# Interface variants of a nanobody designed against UPF0235 protein GJ688_01230

Target, the bacterial UPF0235 protein GJ688_01230: MLWVQEVPGGVRFKIRVQPRASKNEVCGLLDDALKVRLTAPPVDGEANGACQAFFAKTLSLPKSQVRLVAGETSRTKTVEVIGVSKEQILKLFDSKQTSSV

Starting nanobody: ELQLVESGGGLVQAGGSLTVSCAASGFTLDDYLMGWSRQAPGKERELVAGILPGGYTFYADTVKGRFTISRDNAKNTLYLQMNSLKPEDTAMYYCARLTVFALGGRGPAYWGQGTQVTVSG

Predicted complex (target, then binder):
């Protein structure tokens, strides 16, 4: 199941990044993280910026509402999204869990 | 101008299959969170399937394994293939351009006029 933490004004969730992919895409769950492929190279600033932009586009939110808060040098990162709920994130990425709670 | 036009609804026997379509104009489908919602008489609209930019799909529990959302980017058309239909699936089906906020039935969304799906007996 996807790890999601409520925070003031939003949520945090884990992602697992595969860089240098042919396109940006969500690939499903890997353990407690959302697996994503990004075209950006595995250079920290570029991968982190690509992650921010990808989730902003995917959720139709301003980039300022999306940031990395952990894992800047790791393939496993924590993304914070302001202005969304835990239920909304789970409906998108782990809908099995919303039906059991 | 932004338009969503649903088609392909109709009457089908329980256990049968039906595909509904949504032709979009004024924007590129693959750039947005798109979905199919349905509304039965006396009930609130519920999202039954969605597709993210890049092709990741998700479904309501009531339709998992039976419904498949897809898109044809060349035709700018969204589809919902419905199999193993039940009388409970009877509803007006709406194509929608969504934000994450619309998943809970609140917030902005653009949606079409709908196409009726009726599952008999």
């Amino acid at each position: 199941m996807l790890w999601v933490q409520e925070v003031p004004g939003g949520v945090r969730f884990k992602i697992r990044v595969q860089p240098r992919a042919s396109k940006n895409e969500v690939c499903g769950l890997l353990d407690d993280a959302l697996k994503v492929r990004l075209t950006a190279p595995p250079v920290d600033g570029e991968a982190n910026g690509a992650c921010q932009a990808f989730f902003a586009k995917t959720l139709s939110l301003p980039k300022s509402q999306v940031r990395l808060v952990a894992g800047e040098t790791s393939r496993t990162k924590t993304v914070e999204v302001i202005g969304v709920s835990k239920e909304q994130i789970l409906k998108l990425f782990d809908s099995k869990q919303t039906s059991s709670v | 101008e932004l338009q969503l036009v649903e088609s392909g609804g109709g009457l089908v026997q329980a256990g049968g299959s039906l595909t509904v379509s949504c032709a979009a104009s004024g924007f590129t489908l693959d750039d947005y969170l798109m979905g199919w919602s349905r509304q039965a008489p006396g009930k609130e609209r519920e999202l039954v399937a969605g597709i993210l930019p890049g092709g990741y799909t998700f479904y309501a529990d009531t339709v998992k394994g039976r419904f498949t959302i897809s898109r044809d980017n060349a035709k700018n058309t969204l589809y919902l293939q419905m199999n193993s239909l039940k009388p409970e699936d009877t509803a007006m089906y709406y194509c929608a351009r969504l934000t994450v906020f619309a998943l809970g039935g609140r917030g902005p969304a653009y949606w079409g006029q709908g196409t009726q799906v009726t599952v008999s007996g």

The site spanned the target helices bearing Lys57 to Leu59 and Gln88 to Phe93, nearby loops, and the strand around Val26. The binder's CDR2 loop lay toward that strand, CDR3 lay near target Ser60 and Gln88, and CDR1 reached target Lys57 and Leu92.

All structures and outcomes were computed, and no binding was measured. Mutations were made only in the binder, each time on the best design so far, termed the template.

## CDR3 and the surface around target Leu92

The Phe101→Leu mutation replaced a CDR3 ring that rested against target Leu61 and Gly83. The mutant's affinity was estimated to be far higher than the starting design's, and it became the template. Leu101 retained the Leu61 contact, and the backbones of binder residues 101 and 103 hydrogen-bonded to target Gln88. Binder Val100 also gained a main-chain hydrogen bond with target Leu59. The smaller side chain probably let the loop settle closer.

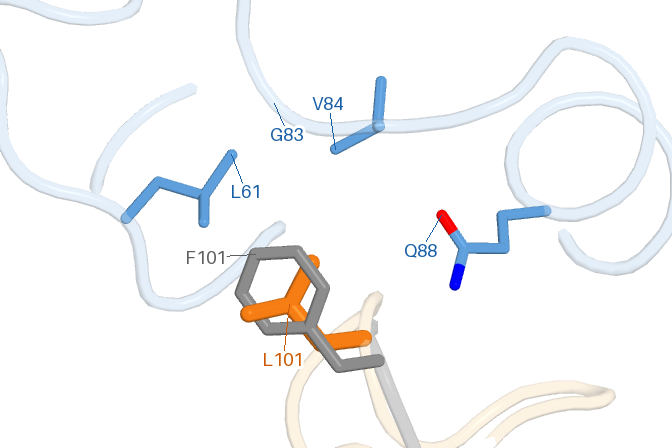
Phe101→Leu near target Leu61, Gly83, Val84 and Gln88, with the old side chain gray, the new one orange and target residues blue. Dashes in these pictures mark polar contacts in a single prediction; a bond that most other predictions lack is treated as absent in the text.

Leu33→Phe/Leu98→Tyr enlarged a CDR1 leucine lying against target Leu92 and a CDR3 leucine that grazed target Ser60. The mutant was predicted to be a much weaker binder than the template. It could not be placed reliably on the target, perhaps because one or both rings lacked room.

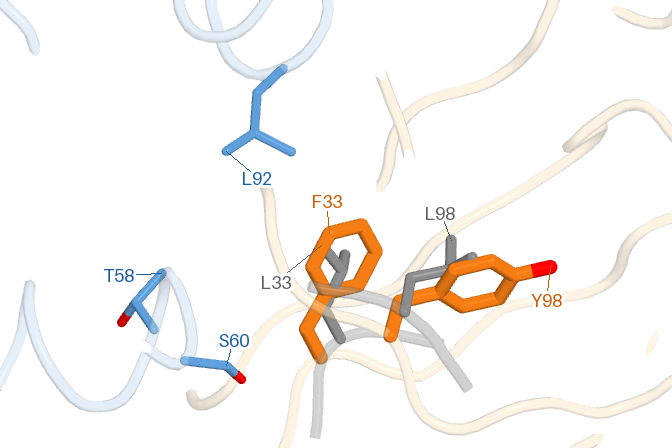
Leu33→Phe/Leu98→Tyr with target Thr58, Ser60 and Leu92.

Val100→Ser altered the CDR3 residue nestled among target Leu59, Leu61, Gln88 and Leu92. In the prediction, this looked like a large step backward. No dependable binding geometry emerged, suggesting that a small hydroxyl group suited this leucine-rich patch poorly.

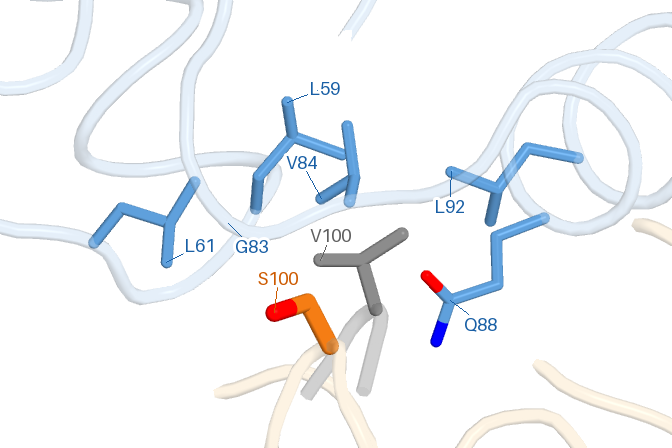
Val100→Ser among target Leu59, Leu61, Gln88 and Leu92.

Phe58→Asp put a carboxylate in place of the CDR2 ring covering target Leu92. The computed result was a large loss of binding. The complex became uncertain, plausibly because aspartate offers little nonpolar surface and is costly to bury against leucine.

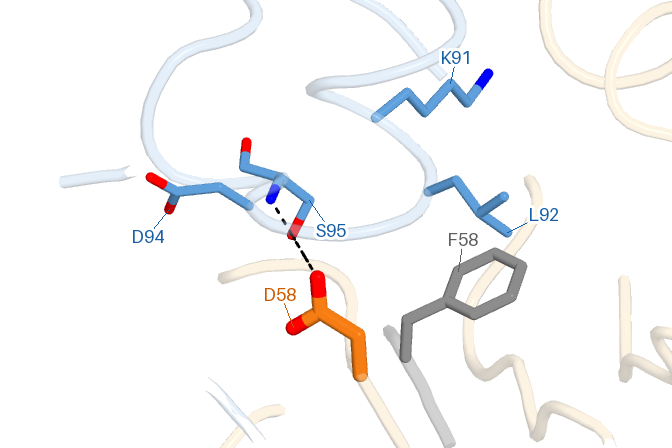
Phe58→Asp beside target Lys91, Leu92, Asp94 and Ser95.

Gly54→Ala/Phe58→Ile exchanged the same ring, along with a CDR2 glycine that skimmed target Lys23 to Glu25. Estimated affinity fell far below the template's. With no trustworthy complex, neither the missing aromatic face nor reduced backbone freedom could be singled out as the cause.

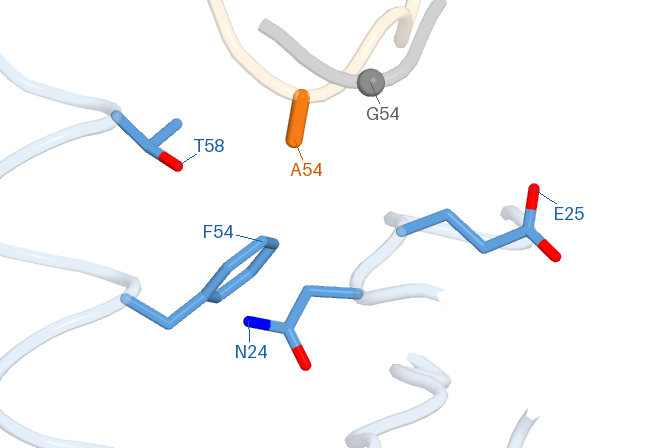
Gly54→Ala near target Asn24, Glu25, Phe54 and Thr58.

## The target strand and neighbouring helices

Tyr32→Asn/Tyr56→Asn removed two rings, one in CDR1 that brushed target Ser60 and one in CDR2 that lay across target Val26, Cys27 and Gly28. The mutant was modelled as a far weaker binder. Asn32 made no consistent contact, Asn56 retained only Val26, and binder Leu52 lost its own contact with Val26. Reduced coverage of the strand was a plausible cause, although the mutations were not tested separately.

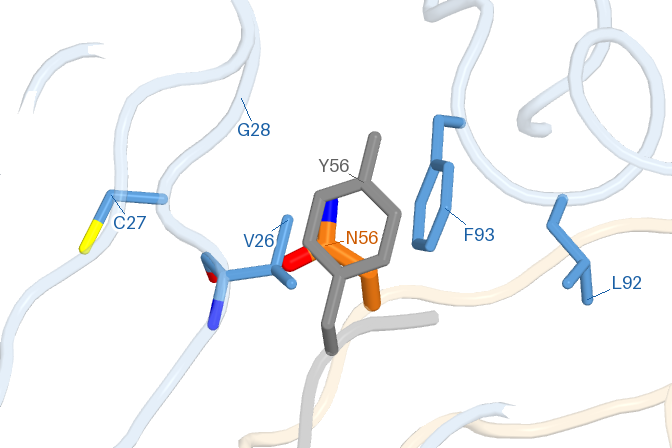
Tyr56→Asn against target Val26, Cys27 and Gly28.

Leu33→Tyr/Val100→Ile added bulk at two residues touching target Leu92, the valine also meeting target Leu59, Leu61 and Gln88. The prediction pointed to a major setback. No convincing arrangement was obtained, which may have reflected crowding at either position.

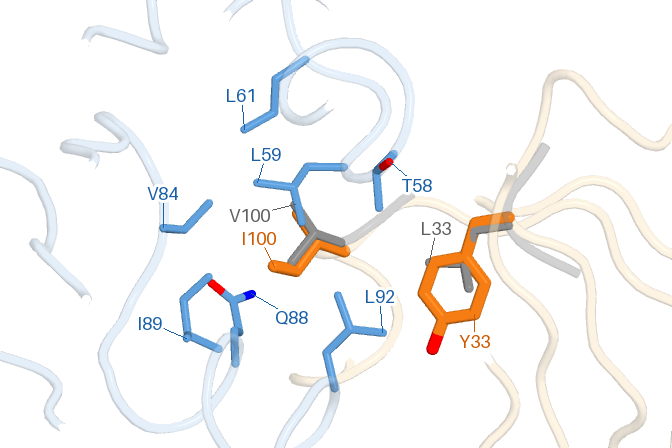
Leu33→Tyr/Val100→Ile with target Leu59, Leu61, Gln88 and Leu92.

Tyr32→Phe/Gly104→Thr changed residues in marginal contact with target Ser60 and Lys91, respectively. The result was an improvement in predicted binding, and both mutations entered the template. Phe32 had no stable partner, whereas Thr104 in CDR3 met target Glu87 and Gln88 and hydrogen-bonded to the latter. Binder Leu103 lost its backbone bond to Gln88. The threonine's contacts offered a possible explanation, but a contribution from Phe32 could not be excluded.

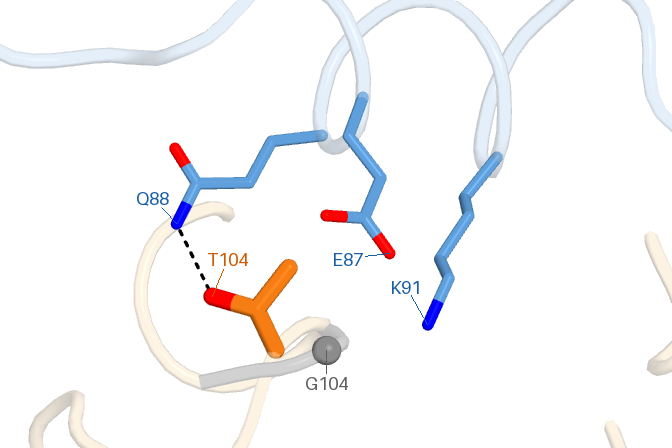
Gly104→Thr beside target Glu87, Gln88 and Lys91.

Phe58→Ser/Leu101→Met replaced the ring on target Leu92 and the leucine whose backbone bonded to target Gln88. Affinity was estimated to be much lower than the template's. Both new residues made only glancing contact, and the backbone hydrogen bonds from CDR3 to target Leu59 and Ser60 disappeared. Despite some new packing elsewhere, either mutation may have unseated the loop.

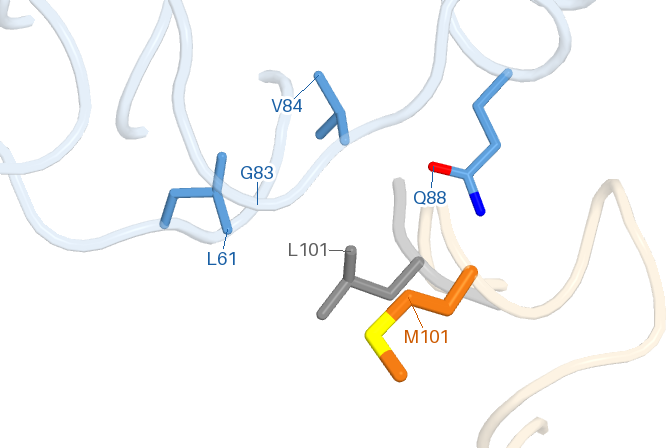
Leu101→Met near target Leu61, Gly83, Val84 and Gln88.

Leu52→Ile moved the branch point of a CDR2 side chain touching target Val26, Thr58 and Phe93. This mutant was predicted to be a stronger binder and became the template. Ile52 retained only Val26 and Thr58, while binder Leu33 and Val100 lost their packing against target Leu92. The contacts therefore did not explain the gain.

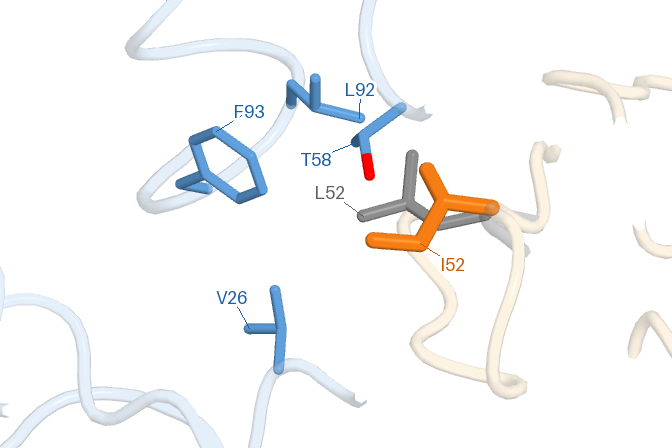
Leu52→Ile among target Val26, Thr58, Leu92 and Phe93.

## The helical faces around target Lys57 and Lys91

Phe58→Met/Thr104→Leu exchanged the ring on target Leu92 and the threonine that met target Glu87, Gln88 and Lys91. By prediction, this was a marked step backward. The binding mode was unresolved; loss of the flat ring, the hydrogen-bonding hydroxyl or both could have been responsible.

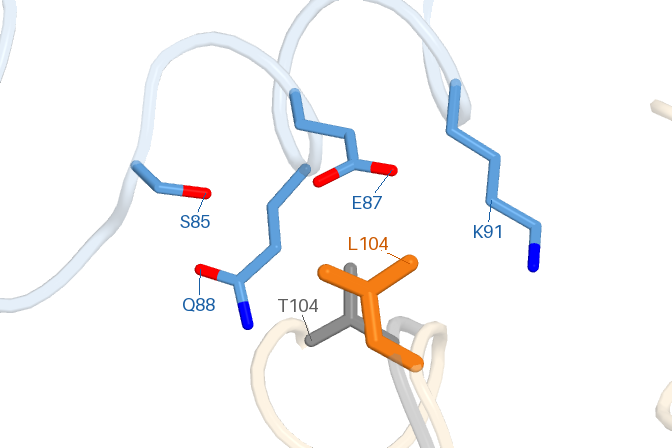
Thr104→Leu near target Ser85, Glu87, Gln88 and Lys91.

Asp31→Gly/Pro53→Ile altered the CDR1 aspartate salt-bridged to target Lys57 and the CDR2 proline lying against target Lys57 and Thr58. A loss of binding was computed. Ile53 kept the proline's contacts and added target Phe54, but Gly31 scarcely reached Lys57. The extra packing may not have offset the lost charge pair or the proline's rigidity.

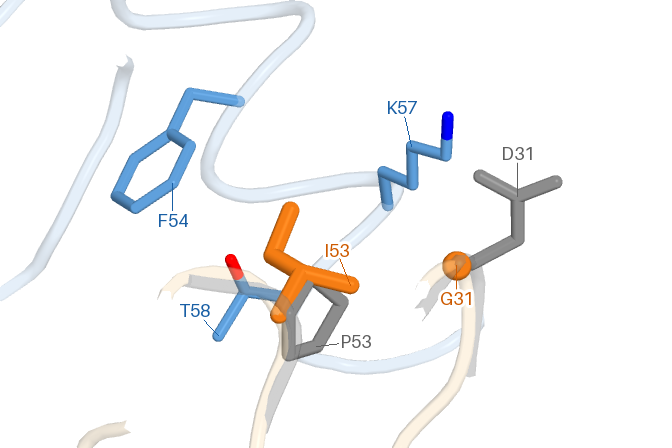
Asp31→Gly/Pro53→Ile with target Phe54, Lys57 and Thr58.

Leu103→Tyr introduced a phenol ring where CDR3 leaned on target Leu92. The mutant's estimated affinity was far below the template's. Its placement was uncertain, and the longer, rigid side chain may have fitted poorly against the helix.

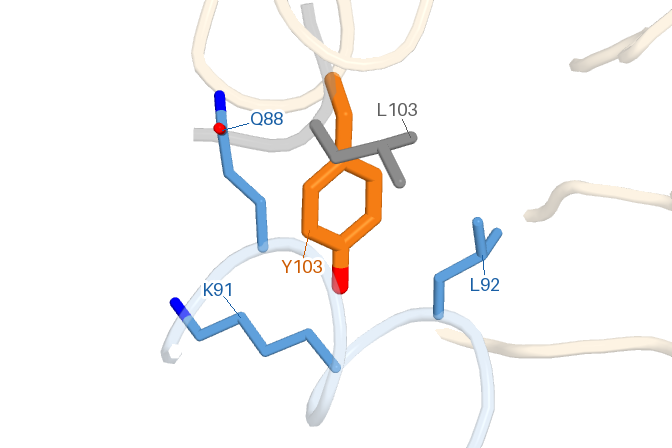
Leu103→Tyr beside target Gln88, Lys91 and Leu92.

## CDR2 and the flanks of CDR3

Tyr56→Leu/Thr99→Pro replaced a tyrosine that touched target Val26 and Phe93, hydrogen-bonding to the latter's backbone, and a CDR3 threonine against target Ser60. The mutant was expected to bind much more weakly. No reliable complex formed in the model. Leucine cannot make the tyrosine's hydrogen bond and proline restricts the backbone, so either could have contributed.

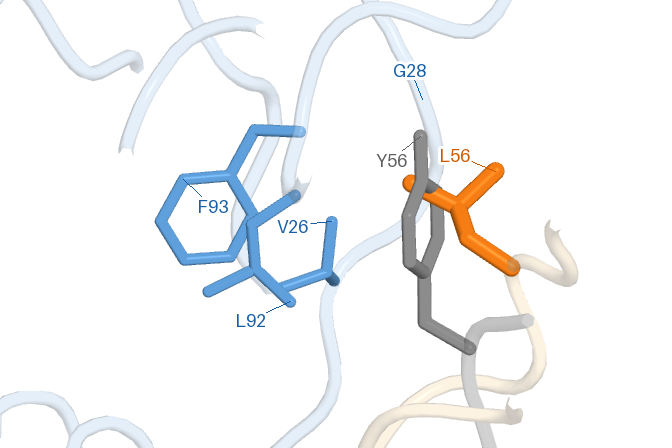
Tyr56→Leu near target Val26, Gly28, Leu92 and Phe93.

Phe58→Trp/Tyr59→Lys enlarged the ring on target Leu92 and charged a CDR2 neighbour that grazed target Ser95. In the model, this amounted to a large setback. Trp58 contacted target Lys91 as well as Leu92, binder Ile52 gained Leu92, and Lys59 remained peripheral. These contacts did not account for the decline.

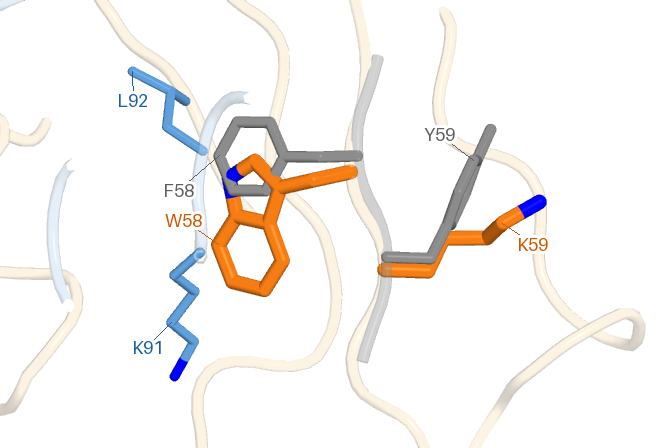
Phe58→Trp/Tyr59→Lys with target Lys91 and Leu92.

Tyr56→Arg substituted a flexible cation for the ring spanning target Val26 and Phe93. The predicted consequence was a severe loss of binding. Arg56 retained Val26 but neither the packing nor the hydrogen bond with Phe93, suggesting that this site favored a ring tipped with a hydroxyl.

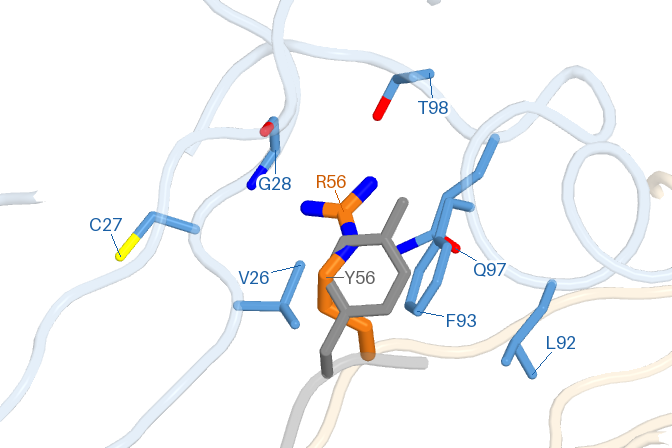
Tyr56→Arg near target Val26, Gly28, Leu92 and Phe93.

Ile52→Thr placed a smaller, polar side chain at the position touching target Val26 and Thr58. Affinity was estimated to be lower than the template's. Thr52 kept only Thr58, although binder Tyr56 gained target Leu92. Because threonine shares isoleucine's β-branching, the loss of nonpolar bulk was the likely cause.

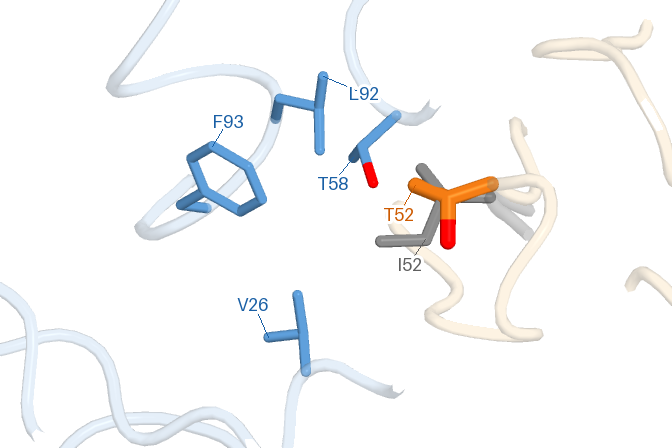
Ile52→Thr among target Val26, Thr58, Leu92 and Phe93.

Thr99→Asn swapped one small polar residue for another against target Ser60. The mutant was predicted to be about as effective a binder as the template, which was retained. Asn99 preserved the contact, so this position apparently had no specific need for threonine.

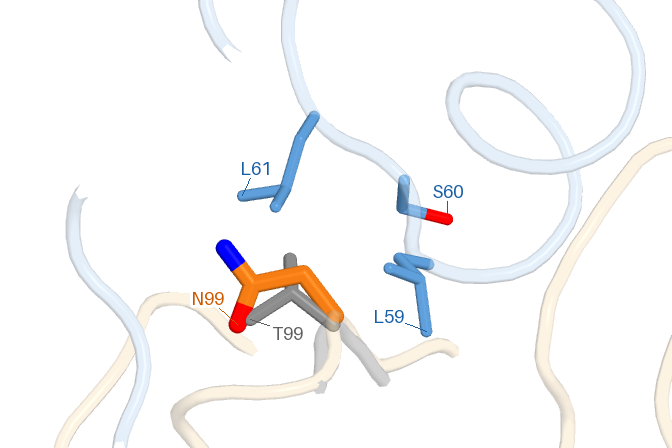
Thr99→Asn beside target Leu59, Ser60 and Leu61.

Thr104→Ile removed the hydroxyl from the residue hydrogen-bonded to target Gln88. In the prediction, this looked like a step backward. Ile104 still met target Glu87, Gln88 and Lys91 but lacked the hydrogen bond, implying that packing alone served this polar patch less well.

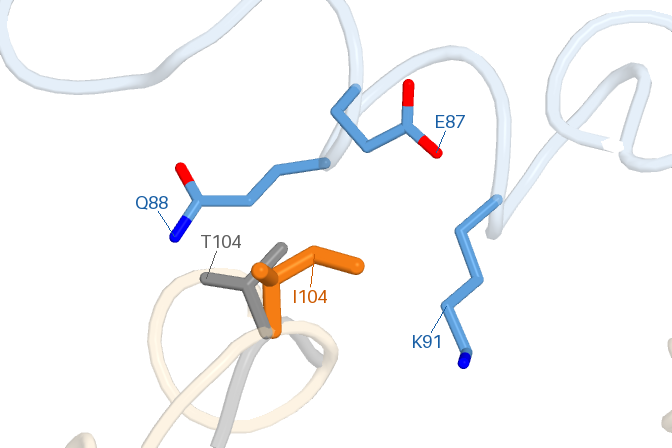
Thr104→Ile against target Glu87, Gln88 and Lys91.

## The interface as a whole

The highest-ranked design carried Tyr32→Phe/Leu52→Ile/Phe101→Leu/Gly104→Thr and was predicted to bind far better than the starting nanobody.

Final sequence: ELQLVESGGGLVQAGGSLTVSCAASGFTLDDFLMGWSRQAPGKERELVAGIIPGGYTFYADTVKGRFTISRDNAKNTLYLQMNSLKPEDTAMYYCARLTVLALTGRGPAYWGQGTQVTVSG

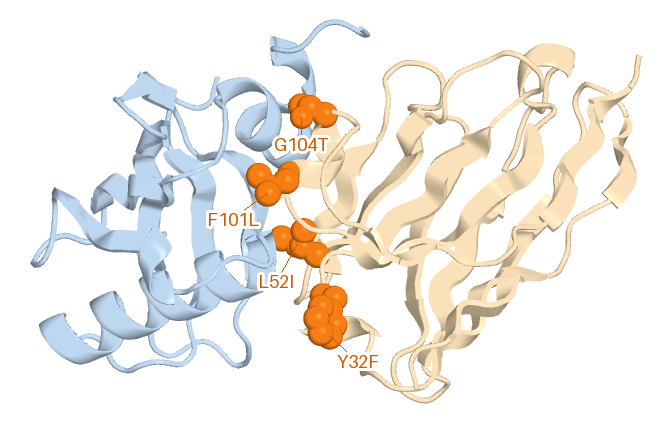
The final complex, with the target pale blue, the binder pale orange and side chains differing from the start shown as orange spheres.

The predictions favored a CDR3 with moderately sized aliphatic side chains: Val100 against target Leu59 and Leu61, Leu101 near target Val84, and Leu103 on target Leu92. These accompanied backbone hydrogen bonds to target Leu59, Ser60 and Gln88. In CDR2, the preferred residues were Ile52 between target Val26 and Thr58, Tyr56 bonded to the backbone of target Phe93, and Phe58 over target Leu92. At the polar edges, binder Thr104 hydrogen-bonded to target Gln88 and binder Asp31 paired with target Lys57, while binder position 99 accepted threonine or asparagine.

Single mutants argued against aromatic rings at binder positions 101 and 103, small polar residues at 52 and 100, charge at 56 and 58, and isoleucine at 104. Rings at binder position 33, other replacements of Phe58 and removal of Asp31 were also disfavored, but only in double mutants, so their individual effects remained uncertain.